Mutating an antibody Fv against a DUF956 family protein

The surface this Fv covers on its target, a DUF956 family protein from Atopobiaceae, is made mostly of strands and loops. It combines a nonpolar patch of prolines, leucines and an isoleucine with several arginines and a couple of acidic residues.

Target sequence: MIAPRTSRALNAQTELTTRGNLLQGPLPRPGTWELGETGIDFVPEDPARGRTQVRWEDVDEVRCDIVREHVRSLTVETVTGERAVMIAADSLGVLRTIAAHVGRDRLVDVNAAG

Starting Fv: VH: QVQLQESGPGLVKPSETLSLTCTVSGFFDILYSWHWVRQAPGKGLEWLGVIFLAGITHYNTPFTSRLTISVDTSKNQFSLKLSSVTAADTAVYYCARFYDDAFSHWGQGTLVTVSS VL: EIVLTQSPDFQSVTPKEKVTITCRASQSVSSYLHWYQQKPDQSPKLLIKHASTLESGIPSRFSGSGSGTDFTLTINSLEAEDAATYYCQQSYSGTLTFGQGTKLEIK

The predicted pose of the binder on its target:
Amino acid sequence: MIAPRTSRALNAQTELTTRGNLLQGPLPRPGTWELGETGIDFVPEDPARGRTQVRWEDVDEVRCDIVREHVRSLTVETVTGERAVMIAADSLGVLRTIAAHVGRDRLVDVNAAG
Amino acid sequence: QVQLQESGPGLVKPSETLSLTCTVSGFFDILYSWHWVRQAPGKGLEWLGVIFLAGITHYNTPFTSRLTISVDTSKNQFSLKLSSVTAADTAVYYCARFYDDAFSHWGQGTLVTVSS
Amino acid sequence: EIVLTQSPDFQSVTPKEKVTITCRASQSVSSYLHWYQQKPDQSPKLLIKHASTLESGIPSRFSGSGSGTDFTLTINSLEAEDAATYYCQQSYSGTLTFGQGTKLEIK
Repeated sequence: MIAPRTSRALNAQTELTTRGNLLQGPLPRPGTWELGETGIDFVPEDPARGRTQVRWEDVDEVRCDIVREHVRSLTVETVTGERAVMIAADSLGVLRTIAAHVGRDRLVDVNAAG
Repeated sequence: QVQLQESGPGLVKPSETLSLTCTVSGFFDILYSWHWVRQAPGKGLEWLGVIFLAGITHYNTPFTSRLTISVDTSKNQFSLKLSSVTAADTAVYYCARFYDDAFSHWGQGTLVTVSS
Repeated sequence: EIVLTQSPDFQSVTPKEKVTITCRASQSVSSYLHWYQQKPDQSPKLLIKHASTLESGIPSRFSGSGSGTDFTLTINSLEAEDAATYYCQQSYSGTLTFGQGTKLEIK
């Protein structure tokens, strides 16, 4: 689980903004996902919690929970083994943006056969 | 203007499956999470589990083998199934909407009695 | 799992008196502690979020304080309608949990 660390924005240029939740087990943290040139930046609705940020260079694997062509969640795992579970209103946009930055070979459909 | 309403049988036989539905009127958005909480007679509140509209669920540890929560977004409904019930599962069952760390909206609750 | 322990379990109180209910967490929950009121045969009603933020429509005689492990709900001048069971709930980490409840009765 990636801990909140800062109030500073990660991206100077945002490519996608969508509402959603960062999940910490059963606990949803509502906020806004900002994806941009540097990485994934979660902006919580409660500013006291701080932002949760993942640079594209630190992404190891993205596990995509796709059921009947719907992206339910995306789990971003970093090279140090930390994880962020993403729920987003524009989940397809998030998936496409991540793929454009980290490459499709880092994306795994957890429900696919094989 | 969000209202939640539980429905389902009030009496369930031991070893059978308890099944309830929560119908949500008003704003049924992906940013909220949808929960079941129960309260045994004379006892406190016990969180059972959550479903997100994306389909993700989490269940309280004692219920992981018996509990299923599902959602039907076309009907603005989410449901609970609790298998292999015993008298210990007799309780008032509430559905509730969770946002920003708290349960701001609750159904009126429905008593389910498991007669042993 | 974070255990929330309320004190007292039960209190018989006189109208107009100040009432204090405590909630202690088994580990720090920061300020992610919330209070509910439940009257007989009713669903719970959210009173206070994040330790001290009063929900809209809740009378100002209710207040909350605390952080970390020790939290207090205060009713500054008890009204007859405040007879109810009060619960704390944490949303800091892990499984969502409630305190065991504190029942207030008018005497």

All the structures and binding outcomes here are computational estimates, and none has been measured. Numbering is sequential along each chain, with no antibody scheme applied. Each round is compared with the parent sequence, meaning the best design up to that point.

Round 1 tests VH Ser33Asn in CDR-H1, and the Fv bearing it is predicted to engage the target less tightly than the parent sequence does. The serine only grazes target Pro28. Asparagine is larger and may be awkward to fit beside that nonpolar ring, but the variant can't be placed reliably on the target, so this is an inference.

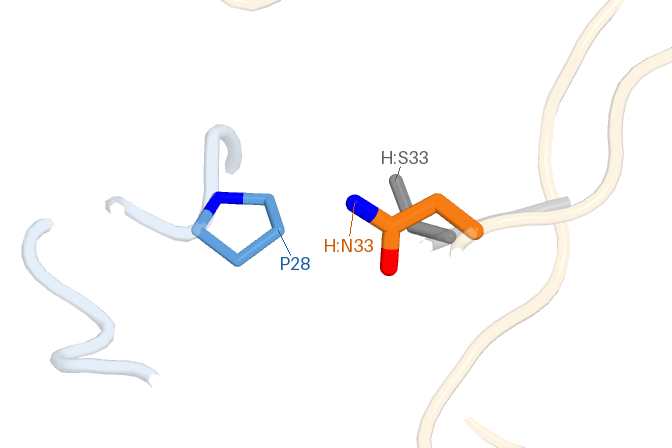
VH Ser33Asn beside target Pro28, with the old side chain in gray, the new one in orange and the target in blue. Each close-up shows one of several predicted models, with close polar atoms joined by dashes; only those that persist from model to model count as bonds in the text.

Round 2 pairs VH Ser33Arg with VH Asp101Asn, and we'd expect weaker binding. In the parent sequence, VH Asp101 of CDR-H3 forms salt bridges with target Arg29 and Arg49, though it also sits near the like-charged target Asp46. Asparagine would ease that repulsion but give up the salt bridges, while the new arginine brings bulk and positive charge toward an arginine-rich surface. The new contacts are uncertain, and either mutation could be responsible.

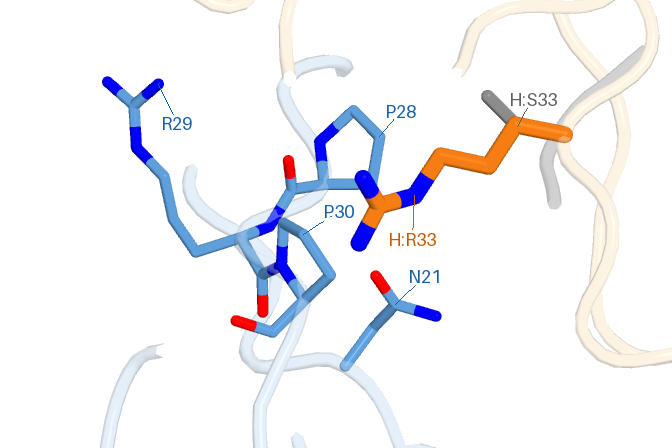
VH Ser33Arg, overlaid on the parent's pose, with target Asn21, Pro28, Arg29 and Pro30.

Round 3 puts VL Thr95Ile into CDR-L3; predicted affinity decreases. The threonine makes only glancing contact with target Pro26. A more hydrophobic side chain sounds reasonable next to proline, but no dependable bound structure emerges, and so faint a contact doesn't explain the loss.

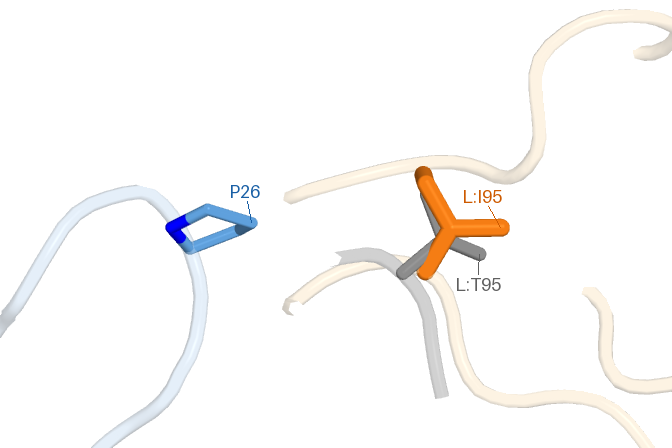
VL Thr95Ile beside target Pro26.

In round 4, VL Tyr32Asn makes the Fv a roughly equivalent binder in the model, and the parent sequence stays. This CDR-L1 tyrosine hydrogen bonds to target Asp46 and Arg49 and lies against the arginine. Asparagine merely brushes target Arg29 and Arg49, while VH Ile30 gains packing against target Ile87. Perhaps that compensates, or perhaps the tyrosine contributes less than its contacts suggest.

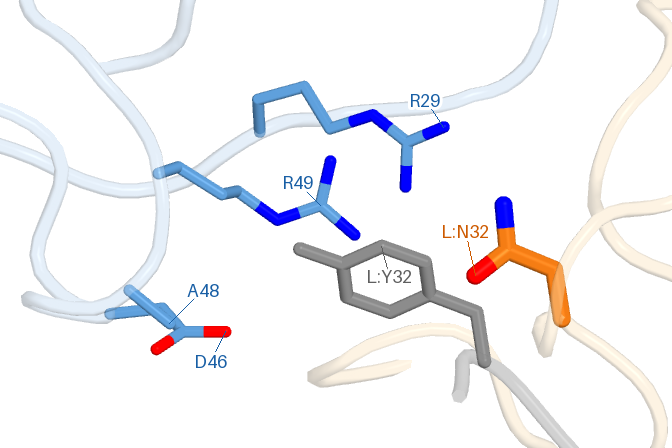
VL Tyr32Asn with target Arg29, Asp46, Ala48 and Arg49.

Round 5 swaps VH Gly55Ala and VH His58Met into CDR-H2, which is predicted to impair binding. The glycine just reaches target Arg72, while the histidine rests on target Gly25 and Pro26 and hydrogen bonds to the Gly25 backbone. The variant's placement is unclear. Flexible methionine may be a poor substitute for a flat ring, or the loop may need glycine's freedom.

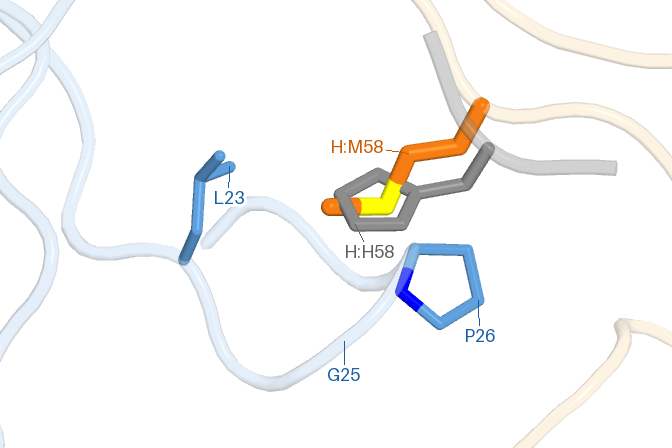
VH His58Met with target Leu23, Gly25 and Pro26.

Round 6 builds VH Leu31Phe from the parent sequence, and it is computed to be the weaker binder. The CDR-H1 leucine fits against target Arg19 and Gly20, and its backbone hydrogen bonds to target Asn21. A rigid, larger ring could push that backbone out of position, although there is no trustworthy structure to confirm it.

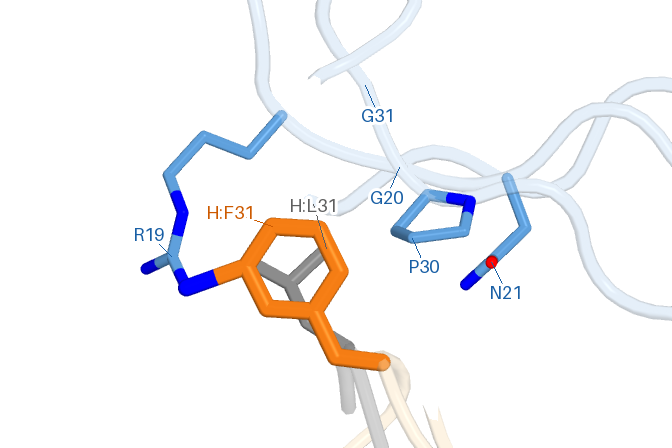
VH Leu31Phe with target Arg19, Gly20, Asn21 and Pro30.

In round 7, the Fv bearing VH Phe98Asp and VL Tyr32Leu is predicted to engage the target far less tightly. VH Phe98 in CDR-H3 covers target Pro28, so aspartate would put a charge against a nonpolar ring. Leucine cannot make the tyrosine's side-chain hydrogen bonds. Since asparagine is tolerated at VL 32, I suspect the VH mutation, but neither is tested alone and the variant's contacts are unresolved.

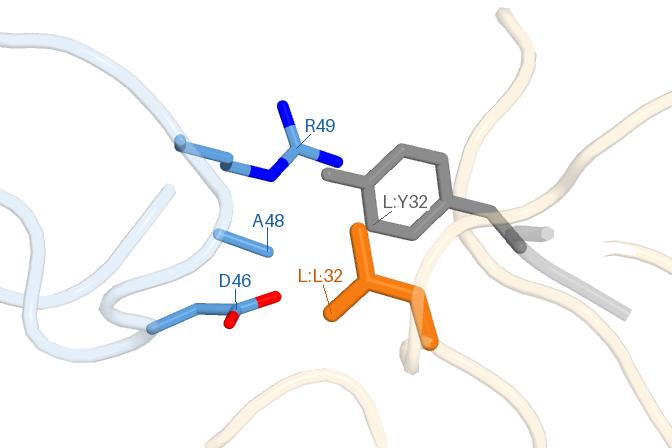
VL Tyr32Leu with target Asp46, Ala48 and Arg49.

For round 8's VH Tyr99Glu, we'd expect weaker binding than the parent sequence's. This CDR-H3 tyrosine leans on target Pro30 and hydrogen bonds to target Glu45. The glutamate can't be positioned with confidence, but it plausibly gives up the ring packing and repels the former hydrogen bond partner.

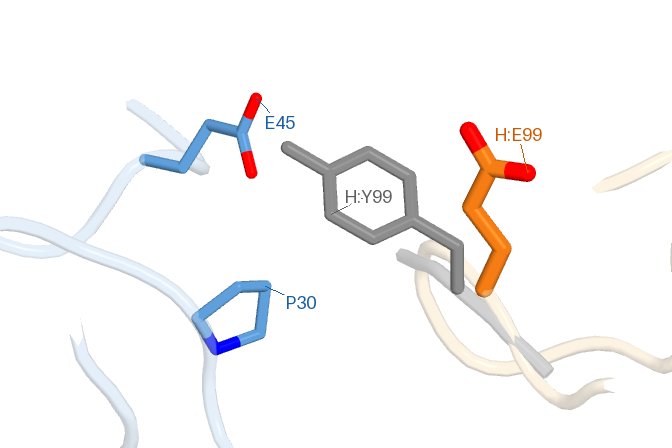
VH Tyr99Glu with target Pro30 and Glu45.

Round 9 puts VH Ala54Ser into CDR-H2; predicted affinity increases greatly, and this becomes the parent sequence. Alanine simply rests against target Arg72. Serine keeps that contact and adds a hydrogen bond to the Arg72 backbone, while its own backbone bonds to target His70. A small hydroxyl seems well suited to fastening the loop to this strand without crowding it.

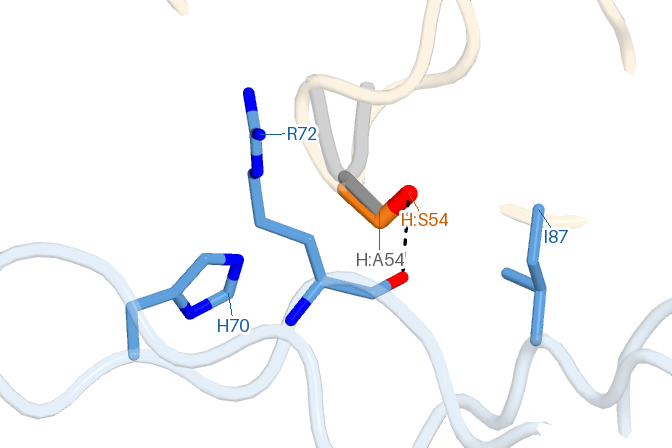
VH Ala54Ser with target His70, Arg72 and Ile87.

In round 10, VH Gly55Tyr makes the Fv a far poorer binder in the model. Glycine lies just within reach of target Arg72, directly beside VH Ser54. The variant has no well-defined bound position. A large ring might crowd the target strand or reshape the loop, disturbing the serine's hydrogen bonds.

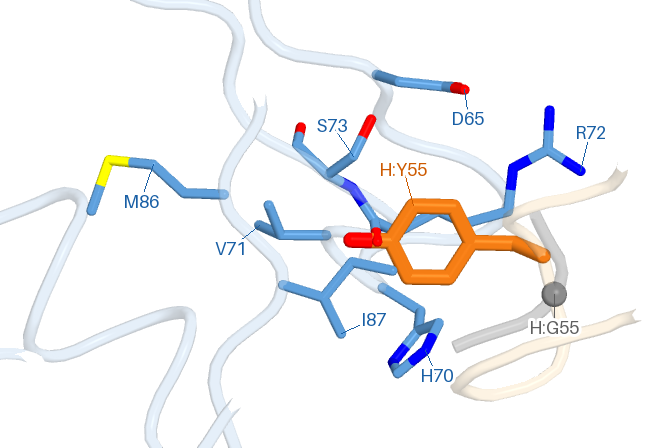
VH Gly55Tyr, overlaid on the parent's pose, with target residues including His70, Arg72, Ser73 and Ile87.

Round 11 swaps in VH Phe52Trp and VH Gly55Phe, which together are predicted to impair binding severely. VH Phe52 sits on the hydrophobic patch of target Leu23, Pro28 and Ile87, where tryptophan may be too large. The other mutation again replaces the glycine near target Arg72 with a ring. With no reliable structure, and round 10 suggesting that this could be enough, the tryptophan's own effect remains unknown.

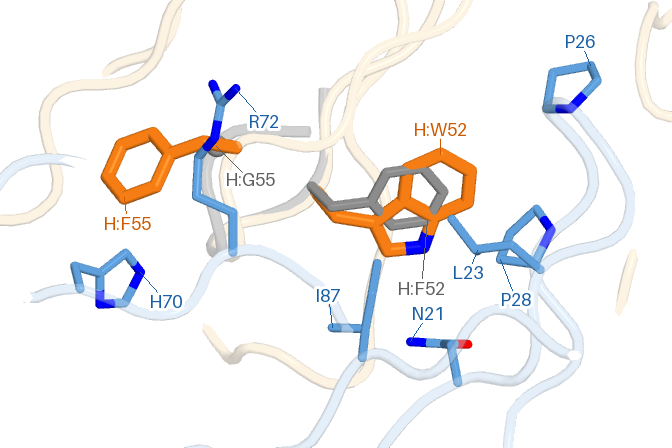
VH Phe52Trp and VH Gly55Phe, overlaid on the parent's pose, with target residues including Leu23, Pro28, Arg72 and Ile87.

Round 12 builds a variant with VH Ile30Thr and VH Ser54Leu, computed to be much the weaker binder. In the current parent sequence, VH Ile30 contacts target Ile87 and Ala89, and its backbone hydrogen bonds to target Asn21. Threonine offers less nonpolar surface there. Leucine removes the hydroxyl that bonds to the target Arg72 backbone and adds bulk near target His70. Both could hurt, though the new contacts can't be established.

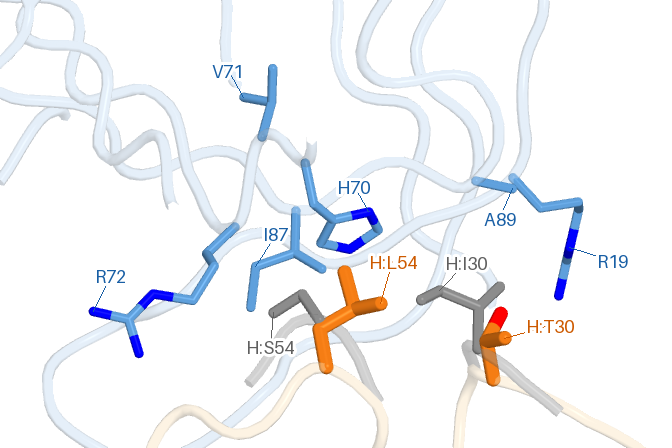
VH Ser54Leu and VH Ile30Thr with target residues including His70, Arg72, Ile87 and Ala89.

In round 13, the Fv bearing VH Val50Ile is predicted to hold the target less tightly. The CDR-H2 valine meets target Pro26, whereas isoleucine meets target Pro28 instead. Framework residue VH Trp47 also loses its contact with Pro26, and VH His58 loses both its packing and its hydrogen bond at target Gly25. One extra carbon apparently unseats this target loop from its neighbors on the Fv.

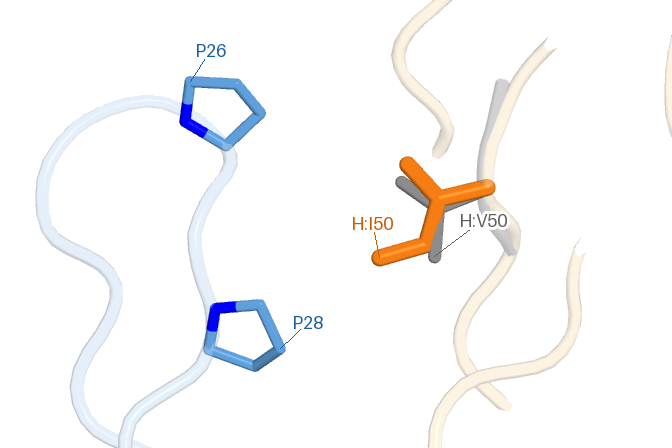
VH Val50Ile with target Pro26 and Pro28.

For round 14's VH Ile56Val, we'd expect far stronger binding, and it joins VH Ala54Ser in the parent sequence. The CDR-H2 isoleucine contacts target Ile87, while valine contacts both Ile87 and Arg72. An unfavorable approach between VH Asp100 and target Asp46 also disappears. The shorter side chain may let the Fv settle into a better fit while staying hydrophobic.

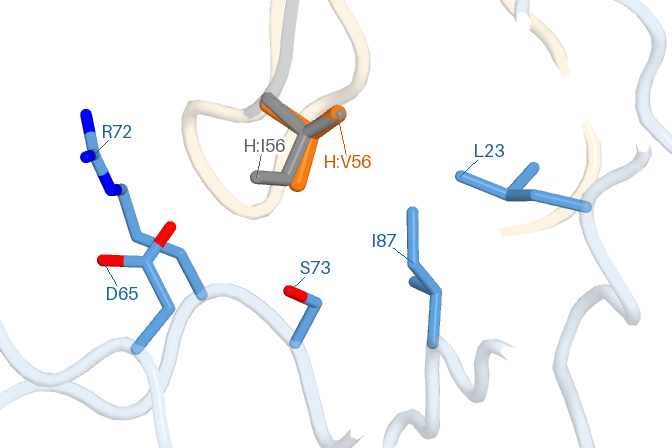
VH Ile56Val with target Leu23, Asp65, Arg72, Ser73 and Ile87.

Round 15 combines VH Phe28Ser with VH His58Phe; predicted affinity increases, and both are carried forward. VH position 28 makes no lasting target contact with either side chain. VH Phe58 gives up histidine's hydrogen bond, keeps the packing against target Gly25 and Pro26, and reaches target Leu23. Elsewhere, VH Ile30 loses its backbone bond to target Asn21. Broader nonpolar contact may outweigh the lost bonds, but the two mutations aren't tested separately.

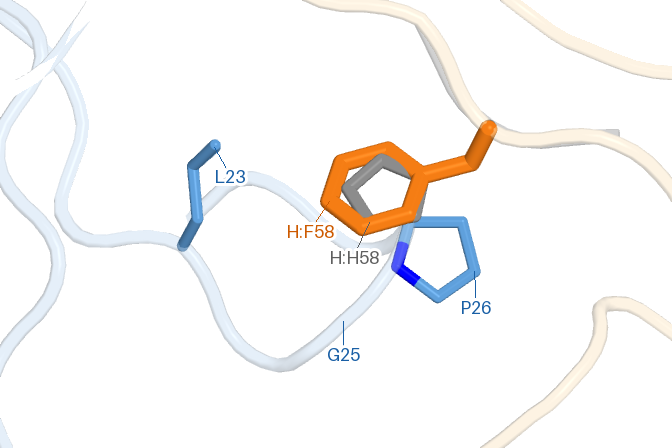
VH His58Phe with target Leu23, Gly25 and Pro26.

In round 16, VH Leu31Ile gives what is modelled as an essentially equivalent binder, so leucine stays. Both isomers contact target Arg19, Gly20 and Pro30 and make the backbone hydrogen bond to target Asn21. Taken with round 6, this suggests that the site accepts either aliphatic shape more readily than an aromatic ring.

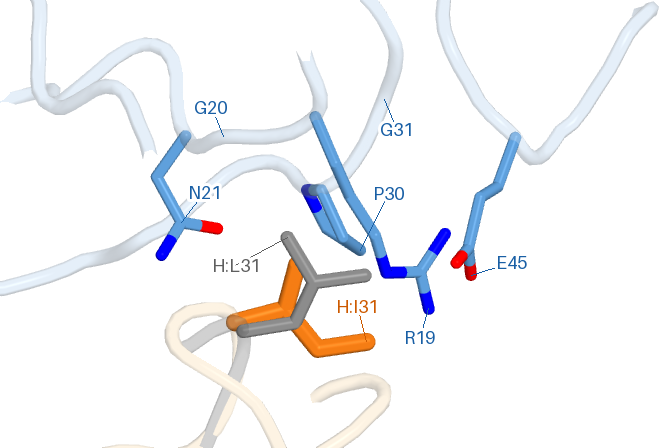
VH Leu31Ile with target residues including Arg19, Gly20, Asn21 and Pro30.

The best design overall carries VH Phe28Ser, Ala54Ser, Ile56Val and His58Phe, with VL unchanged. Its interface is confidently modelled, and it is predicted to bind far better than the starting Fv.

Final Fv: VH: QVQLQESGPGLVKPSETLSLTCTVSGFSDILYSWHWVRQAPGKGLEWLGVIFLSGVTFYNTPFTSRLTISVDTSKNQFSLKLSSVTAADTAVYYCARFYDDAFSHWGQGTLVTVSS VL: EIVLTQSPDFQSVTPKEKVTITCRASQSVSSYLHWYQQKPDQSPKLLIKHASTLESGIPSRFSGSGSGTDFTLTINSLEAEDAATYYCQQSYSGTLTFGQGTKLEIK

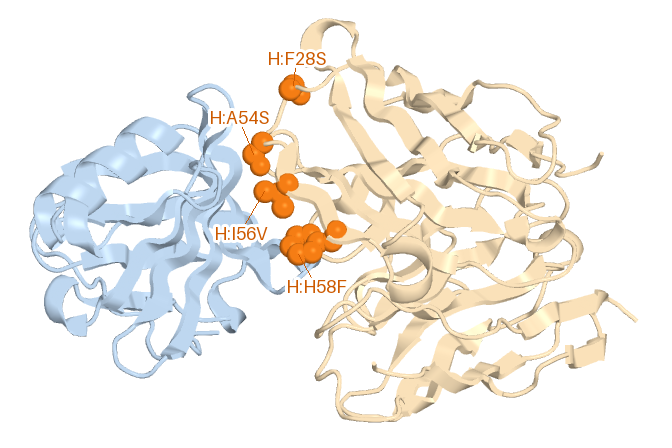
The whole final complex, with the target in pale blue, the Fv in pale orange and the side chains that differ from the start as orange spheres.

Against this target, the predictions favor a closely fitted CDR-H2. That means a small hydrogen-bonding serine at VH 54 for target His70 and Arg72, glycine at VH 55, and compact valines at VH 50 and 56, where even isoleucine fares worse. Aromatic rings at VH 47, 52, 58 and 98 cover the nonpolar surface formed by target Leu23, Pro26, Pro28 and Ile87.

Around that core, the favored design keeps aliphatic residues at VH 30 and 31, tyrosine at VH 99 for target Pro30 and Glu45, and aspartates at VH 29 and 101 opposite target Arg19 and Arg49, although not all are tested individually. VL 32 accepts tyrosine or asparagine. The predictions argue against enlarging VH 33 or 55, placing phenylalanine at VH 31 or isoleucine at VL 95, and trading the CDR-H3 rings that cover the target's prolines for acidic side chains.